Mutating a minibinder against an SRPBCC family protein

The target is an SRPBCC family protein from Bacteroidota.

Target sequence: MKLTKFLCLLVIILLGSRNINAQKSNANITLTKVVDTSADNVWDKLRQLDDIDKYSSAISKVKWTGEKGIGGQRVCTSADGQGYFKESIIAFDDQNRTYTYALVEGVPTKGMINNFKVIDLGYQKSMIVWTSNYDQFMKNPQMTEKQFLGFLNQSASEMIANVAIAAVK

Starting binder sequence: MSEAEEEEMLAFLGFMRSFFRKQLENNPNLSEEERKETKKWSKWFDKRFRKFKREFERKRRRR

Modelled complex:
Amino acid sequence: MKLTKFLCLLVIILLGSRNINAQKSNANITLTKVVDTSADNVWDKLRQLDDIDKYSSAISKVKWTGEKGIGGQRVCTSADGQGYFKESIIAFDDQNRTYTYALVEGVPTKGMINNFKVIDLGYQKSMIVWTSNYDQFMKNPQMTEKQFLGFLNQSASEMIANVAIAAVK
Amino acid sequence: MSEAEEEEMLAFLGFMRSFFRKQLENNPNLSEEERKETKKWSKWFDKRFRKFKREFERKRRRR
């Protein structure tokens, strides 16, 4: 159901004036984590694409279809088997240690595009940068956007932390 | 809501309820305030998921 529009909380001056465009809702989210290992070690974990269940307590299984890269899709099944997301890889760049994926099913948003990037900080340090952008949160009777943003922040933070742990081993 | 849209919502609610439950079980770093909020959301999404699933399955059996 695509019933609703909604305003980004993140970057824009949001004091009481957020939702001035009540028919429009977007978000831009950035999370970062410095990791005490090389960018290559971190990227080696992220670039596998089909094993993200290793880094999320909420994912029990990943089913991959299509090319392992751009145009490939992953269906992530929840830990209790009762939920899923479908994601499509739309950009992949080994040299620059980044990939972009779109949420194609299982979320209450329009145009949700997420990105992972690993920045080399030198000195056996690196930084994971995760971003999420969506054009619209679809207002619905089942949840609020605040709840959705809380989920998004917590799930991405967990994944980044677990990738970091795996990369320093 | 179409059947396809209902399926997508059910899938998402299932993921949300599973996620917040797992945070309570597996994340020792939640602050007291964060744990309290996560507990409320875990219960809230569990109730919504179960209600939505029952209604979805009931509609499907009638088709």

All structures and binding outcomes here are computed predictions, with no affinity measurement behind them.

1. The first round mutates T to Q at position 38, in the binder's second helix, and predicted affinity is lower. T38 only grazes target Q154, and the longer glutamine finds no lasting partner. In the first helix, F15 loses target Y84 and K22 loses target A79. A small change in how the binder sits may be responsible, although the contacts at position 38 do not explain it. The starting design remains the parent.

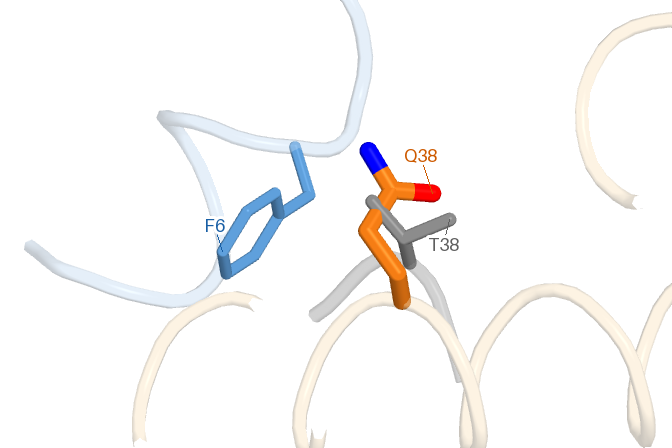
T to Q at position 38 with target F6, the old binder laid onto the new pose; in close-ups the old side chain is gray, the new one orange and target residues blue. Each close-up shows one of several predicted models, with close polar atoms joined by dashes; the text counts only contacts that most of the models share.

2. Three mutations go into the first helix: E to V at position 5, R to Y at 17 and F to W at 19. Computed binding goes down. Position 5 stays clear of the target. W19 keeps the phenylalanine's contacts with target A58, F151, Q154 and S155 and adds a hydrogen bond to target E158. However, the uncharged Y17 gives up arginine's salt bridge to target D80, and binder A11 loses its backbone hydrogen bond with target Y84. These losses may outweigh the gain, but no single mutation can be blamed. The parent is kept.

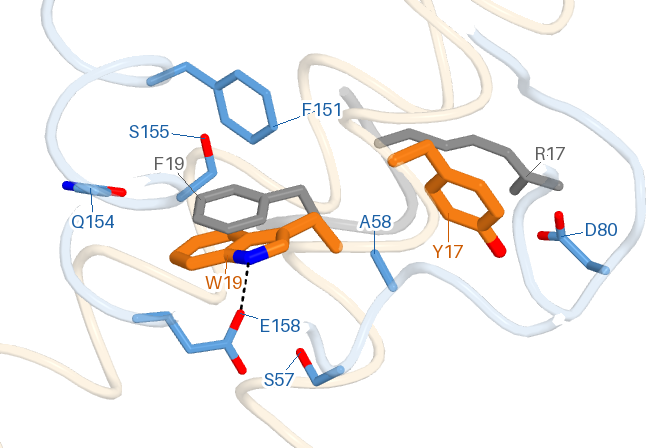
F to W at position 19 and R to Y at 17, with target A58, D80, F151, Q154, S155 and E158.

3. Changing E to F at position 5 is predicted to weaken binding. The glutamate has no regular partner, whereas the ring reaches target M138, and binder M9 picks up target P108. Meanwhile binder F15 again loses target Y84. Extra hydrophobic contact at the edge of the site apparently need not improve the fit as a whole, and the mutation is dropped.

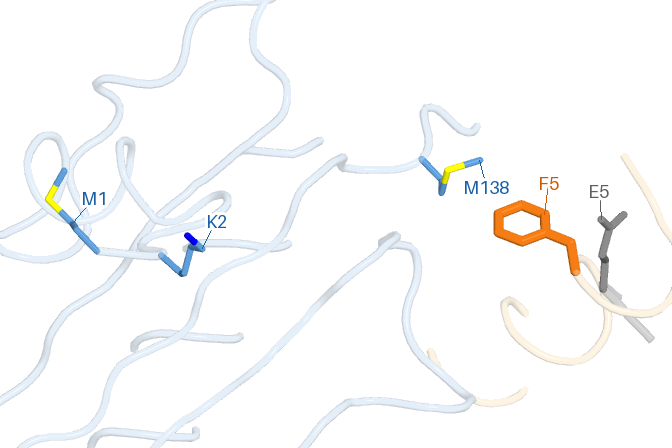
E to F at position 5, with target M1, K2 and M138.

4. With M to W at position 16 and F to K at 49, predicted binding is far weaker, and the model cannot place the binder reliably. In the parent, M16 lies against target M143 and F151, while F49, in the second helix, rests on target Q82. A rigid indole may not fit where flexible methionine does, and lysine removes an aromatic surface. Either could cause the loss, and neither is retained.

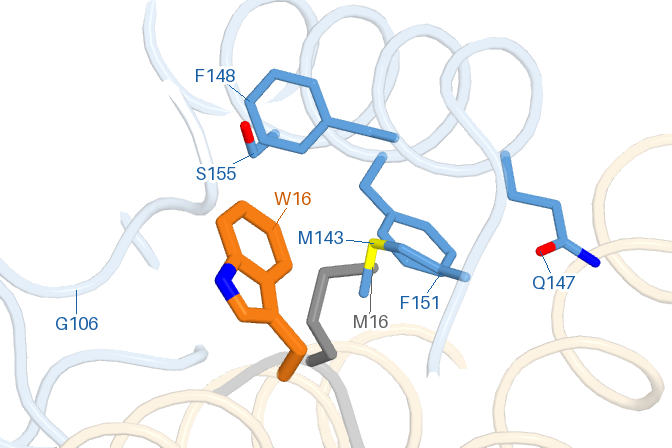
M to W at position 16, with target M143, Q147, F148 and F151.

5. The single mutation F to W at position 15 makes the design much less likely to bind, by the model. The parent's F15 sits among target A58, I59, S78, G83, Y84, F85 and F151. With tryptophan there is no dependable bound structure to inspect, but a reasonable inference is that its fused rings are too broad for this largely hydrophobic hollow. The parent stands.

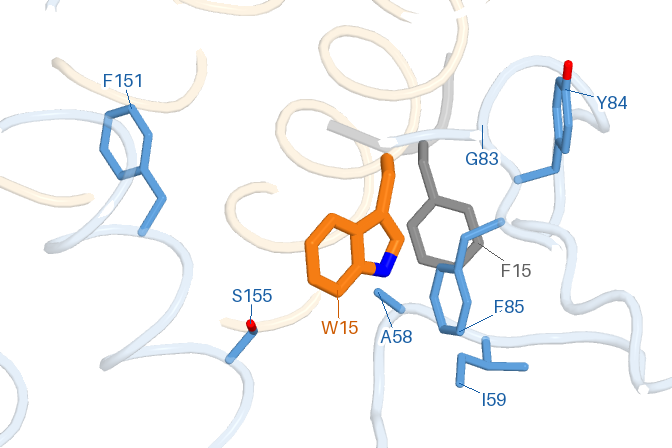
F to W at position 15, with target A58, I59, G83, Y84, F85 and F151.

6. This round combines F to Y at position 12, M to K at 16 and S to D at 18. Predicted affinity is far lower, and the binder's placement becomes uncertain. The parent's F12 nestles against target G106, V107, P108, M143, F148 and F151, with M16 beside it and S18 hydrogen bonded to the backbone of target A79. The mutations bring a hydroxyl and a charge to a nonpolar patch, and replace a hydrogen bond donor with an acceptor. Any of these could be costly, and all are discarded.

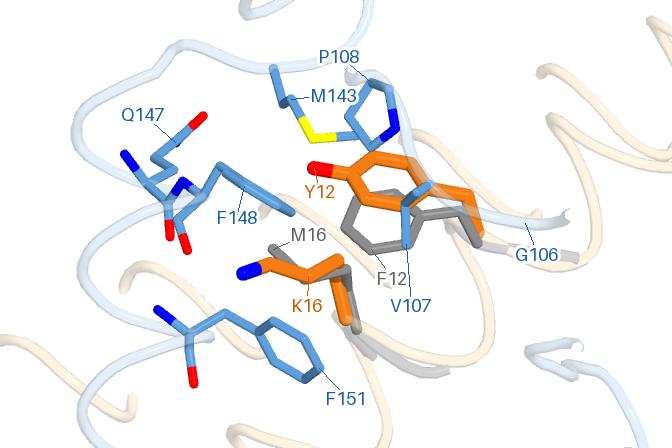
F to Y at position 12 and M to K at 16, the variant laid onto the earlier design's pose, with target V107, P108, M143, F148 and F151.

7. When F to D at position 12 is made alone, computed binding goes down sharply. Again no trustworthy complex emerges. Aspartate would leave much of the space between target V107, P108, M143 and F148 empty, and would have to shed its water with no positive charge there to compensate. This suggests that the site needs a hydrophobic side chain. The parent is unchanged.

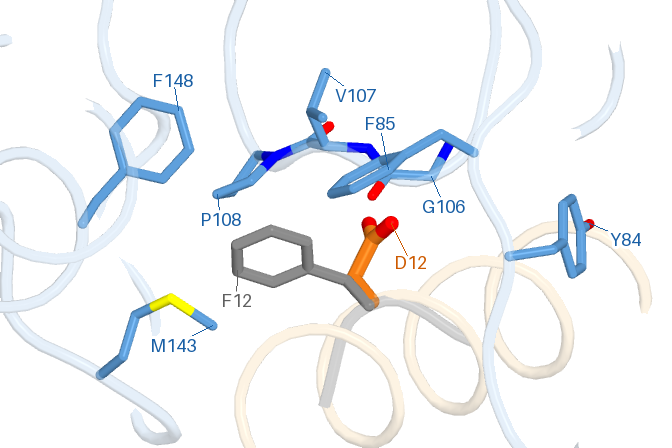
F to D at position 12, the variant laid onto the earlier design's pose, with target V107, P108, M143 and F148.

8. Mutating L to F at position 10 and F to D at 49 is predicted to weaken binding greatly, leaving the bound arrangement unresolved. In the parent, L10 just brushes target Q82 and F49 lies against it. As in round 4, a charge at position 49 accompanies a large loss, perhaps because the ring supports the interface or the binder's own fold. Both rounds include another mutation, so this remains tentative. The pair is not kept.

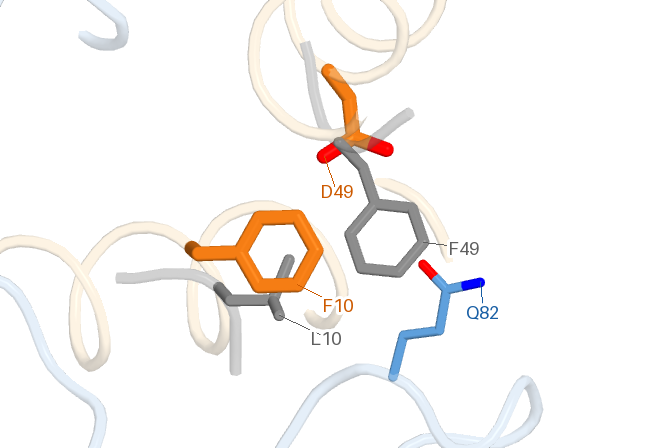
L to F at position 10 and F to D at 49, with target Q82.

9. F to V at position 15 leaves predicted affinity about the same. Valine still touches target G83, Y84, F85 and F151, but is too short to reach target A58, I59 and S78. Elsewhere, binder Q23 gains a hydrogen bond to target S57. Compared with round 5, this suggests that the hollow tolerates being underfilled better than being overfilled. The parent keeps F15.

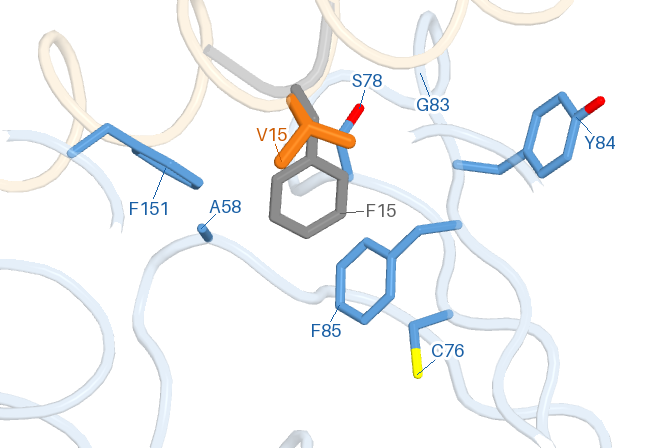
F to V at position 15, with target A58, S78, G83, Y84, F85 and F151.

10. The second helix receives W to T at position 41, W to Y at 44 and F to G at 45, and computed binding hardly changes. The original rings cover target Q142, M143, Q147 and G150, whereas none of the replacements stays in contact with the target. The binder settles into a different position, with its E5 forming a salt bridge to target K110 and its M9 reaching target P108. The rings thus seem dispensable, though the new contacts may mask their loss. The parent stays.

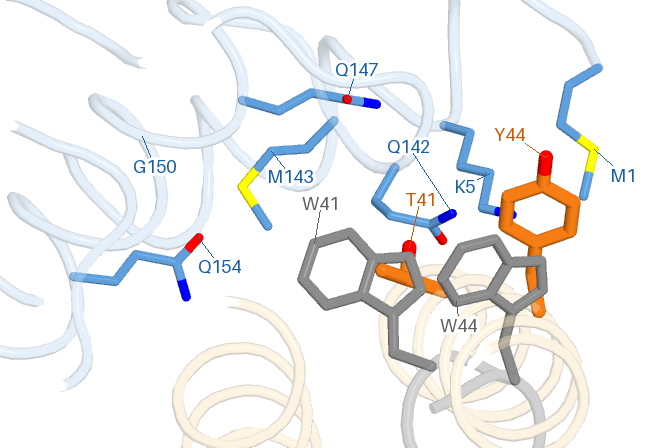
W to T at position 41 and W to Y at 44, with target Q142, M143, Q147 and G150.

11. With A to R at position 4 and F to I at 12, predicted binding is much stronger. Alanine has no partner, while R4 forms a salt bridge with target E105. Binder E8 no longer crowds that negative charge and instead hydrogen bonds to the backbone of target G106. I12 keeps target G106, V107, P108 and M143 but loses target F148 and F151, and binder A11 loses its backbone bond to target Y84. Better charge matching and a more compact hydrophobic side chain are both plausible causes, and this round cannot separate them. The variant becomes the parent.

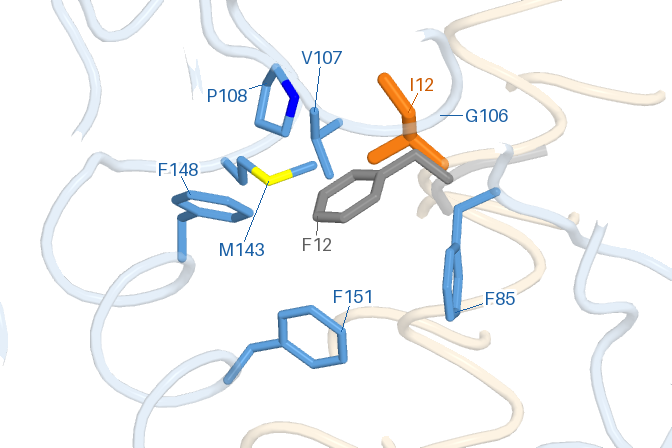
F to I at position 12, with target G106, V107, P108, M143, F148 and F151.

12. On the new parent, F to Y at position 15 has little effect on predicted binding. The ring keeps its contacts with target A58, I59, S78, G83, F85 and F151, though not with target Y84, and the hydroxyl forms no new hydrogen bond. The hollow appears to accommodate this small addition without rewarding it, so the mutation is not adopted.

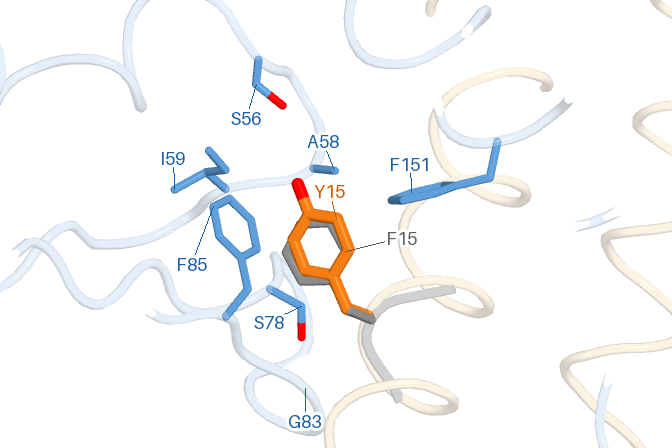
F to Y at position 15, with target A58, I59, S78, G83, F85 and F151.

13. Shortening E to D at position 8 is predicted to strengthen binding. D8 preserves the contact with target E105 and the hydrogen bond to the backbone of target G106, and now also fits snugly against that glycine. Binder I12 trades target G106 and V107 for target F148 and F151. Since the charge is unchanged, length is the likely cause: a shorter side chain may draw the helix closer to this loop and seat I12 among the aromatic rings. D8 is carried forward in the new parent.

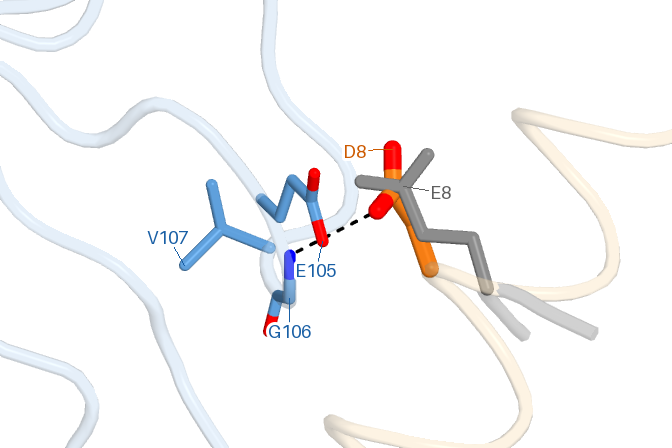
E to D at position 8, with target E105, G106 and V107.

14. R to A at position 4, W to F at 44 and F to Y at 49 together leave computed binding roughly level. Alanine forfeits the salt bridge to target E105 and a hydrogen bond to target Y84. Position 44 only skims target Q142 and Q147 with either ring. Y49 stays against target Q82 and adds a hydrogen bond to it, while binder S18 and K22 regain target A79. Either these gains offset the loss, or R4 matters less than its contacts suggest. The parent is retained.

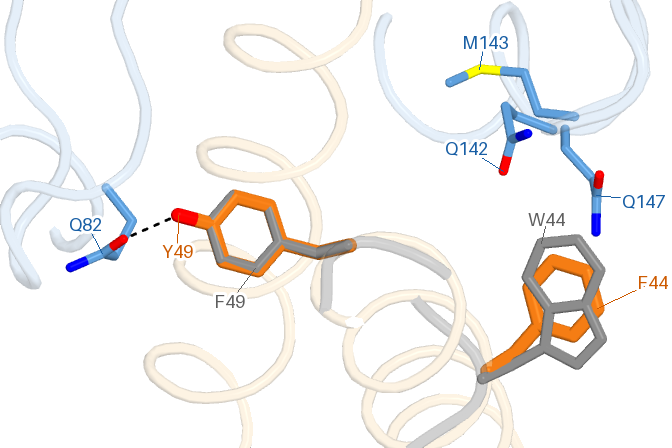
W to F at position 44 and F to Y at 49, with target Q82, Q142 and Q147.

15. After F to I at position 19, E to L at 34 and F to Y at 52, predicted affinity is much lower. I19 still meets target A58 and F151 but no longer reaches target Q154 and S155. L34 loses the glutamate's contact with target K2, and Y52 rests on target Q142 as phenylalanine does. The smaller side chain at 19 may cover the target's helix less well, although position 34 could also contribute. None of the three is kept.

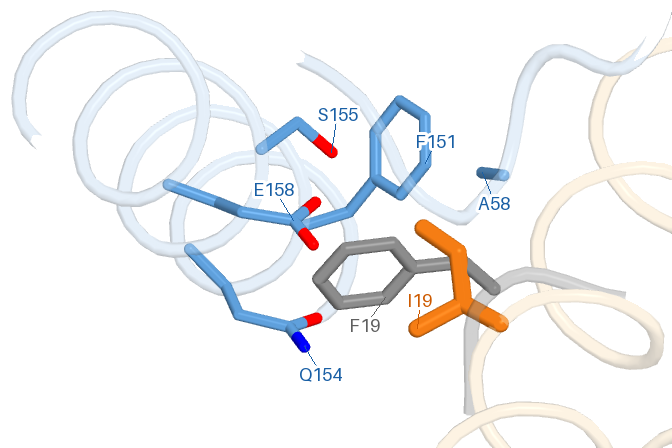
F to I at position 19, with target A58, F151, Q154 and S155.

16. The pair R to M at position 4 and K to L at 53 makes the design far less likely to bind, by the model. M4 abandons target E105 and Y84 for target V107, P108 and M138. Binder D8 is left near the like charge of target E105, and binder I12 loses target F148. L53 cannot form lysine's hydrogen bond to target Q82. Because alanine at 4 is tolerated in round 14, the missing salt bridge is an incomplete explanation; methionine may pull the helix out of place, or K53 may be important. The parent stands.

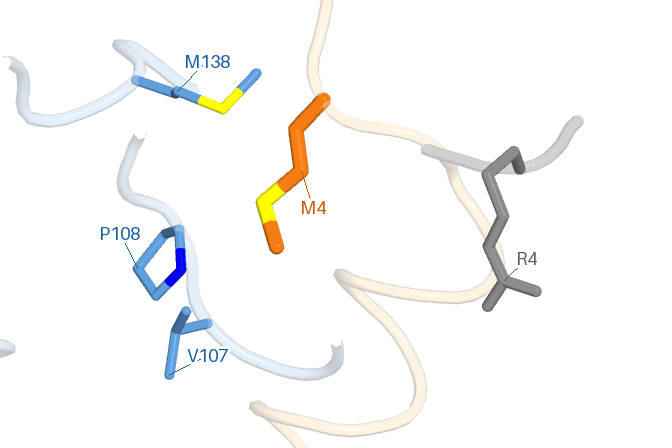
R to M at position 4, the old binder laid onto the new pose, with target V107, P108 and M138.

17. With F to M at position 15, W to F at 44 and R to Q at 48, computed binding goes up. M15 keeps target A58, G83, Y84 and F85 while releasing target I59, S78 and F151, and binder I12 gains target F85 and V107. F44 remains peripheral. Where R48 only brushes target P141 and Q142, Q48 hydrogen bonds to the backbone of the latter. That bond and a more pliable side chain at 15 could both help, but neither is tested alone. All three mutations pass into the new parent.

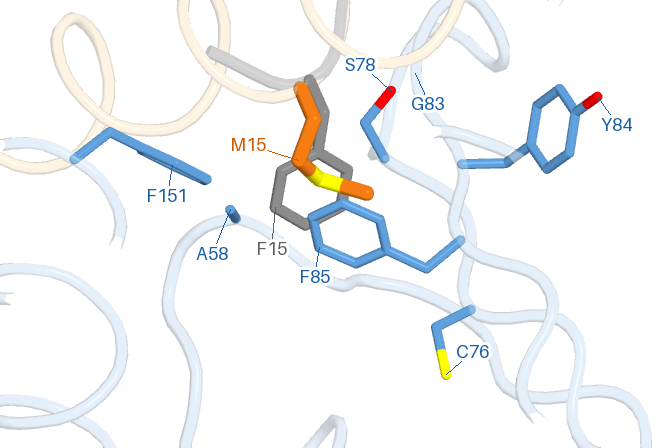
F to M at position 15, with target A58, G83, Y84, F85 and F151.

18. A to F at position 11, F to L at 19 and K to R at 22 make predicted binding far weaker. Each new side chain keeps its predecessor's partners: target Y84 and G106 for F11, target A58, F151, Q154 and S155 for L19, and target S57 for R22. Elsewhere, binder R4 and Q23 lose their hydrogen bonds to target Y84 and S57, respectively, and binder D8 leaves target E105. The bulky F11 may wedge the helix away from the target, but the contacts do not clearly account for so large a drop. The variant is rejected.

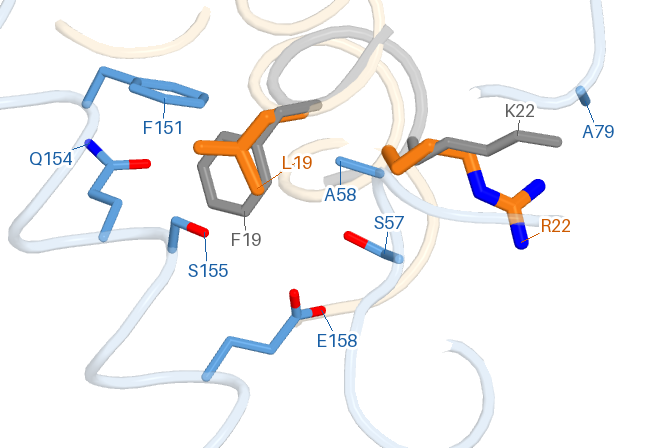
F to L at position 19 and K to R at 22, with target S57, A58, F151, Q154 and S155.

The best design overall comes from round 17. It carries R4, D8, I12, M15, F44 and Q48, and its predicted binding is much stronger than that of the starting design, with a confidently modelled interface.

Final binder sequence: MSEREEEDMLAILGMMRSFFRKQLENNPNLSEEERKETKKWSKFFDKQFRKFKREFERKRRRR

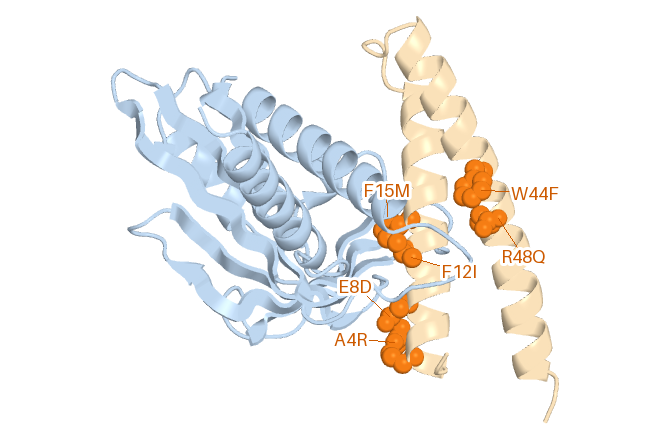
The whole final complex, with the target pale blue, the binder pale orange and the side chains that differ from the start as orange spheres.

For this target, the predictions favor a first helix that lays hydrophobic side chains at positions 12, 15, 16 and 19 across the surface around target F85, M143 and F151. Position 12 does well with isoleucine and very poorly with aspartate. Position 15 accepts methionine, valine, phenylalanine or tyrosine, but tryptophan should be avoided. M16, F19 and the small A11 are safest left alone, although their replacements are only tested alongside other mutations.

Around this core, the predictions favor polar side chains with well-matched partners. The clearest case is the short D8, bonded to the backbone of target G106. The best design also pairs R4 with target E105, R17 with target D80, Q48 with the backbone of target Q142 and K53 with target Q82, though their individual contributions are uncertain. On the second helix, an aromatic ring at 49 looks preferable to a charge, while the rings at 41, 44 and 45 appear replaceable. Trading polar contacts at the rim for hydrophobic ones, as at positions 4, 17 and 53, is best avoided, since it accompanies weaker predicted binding.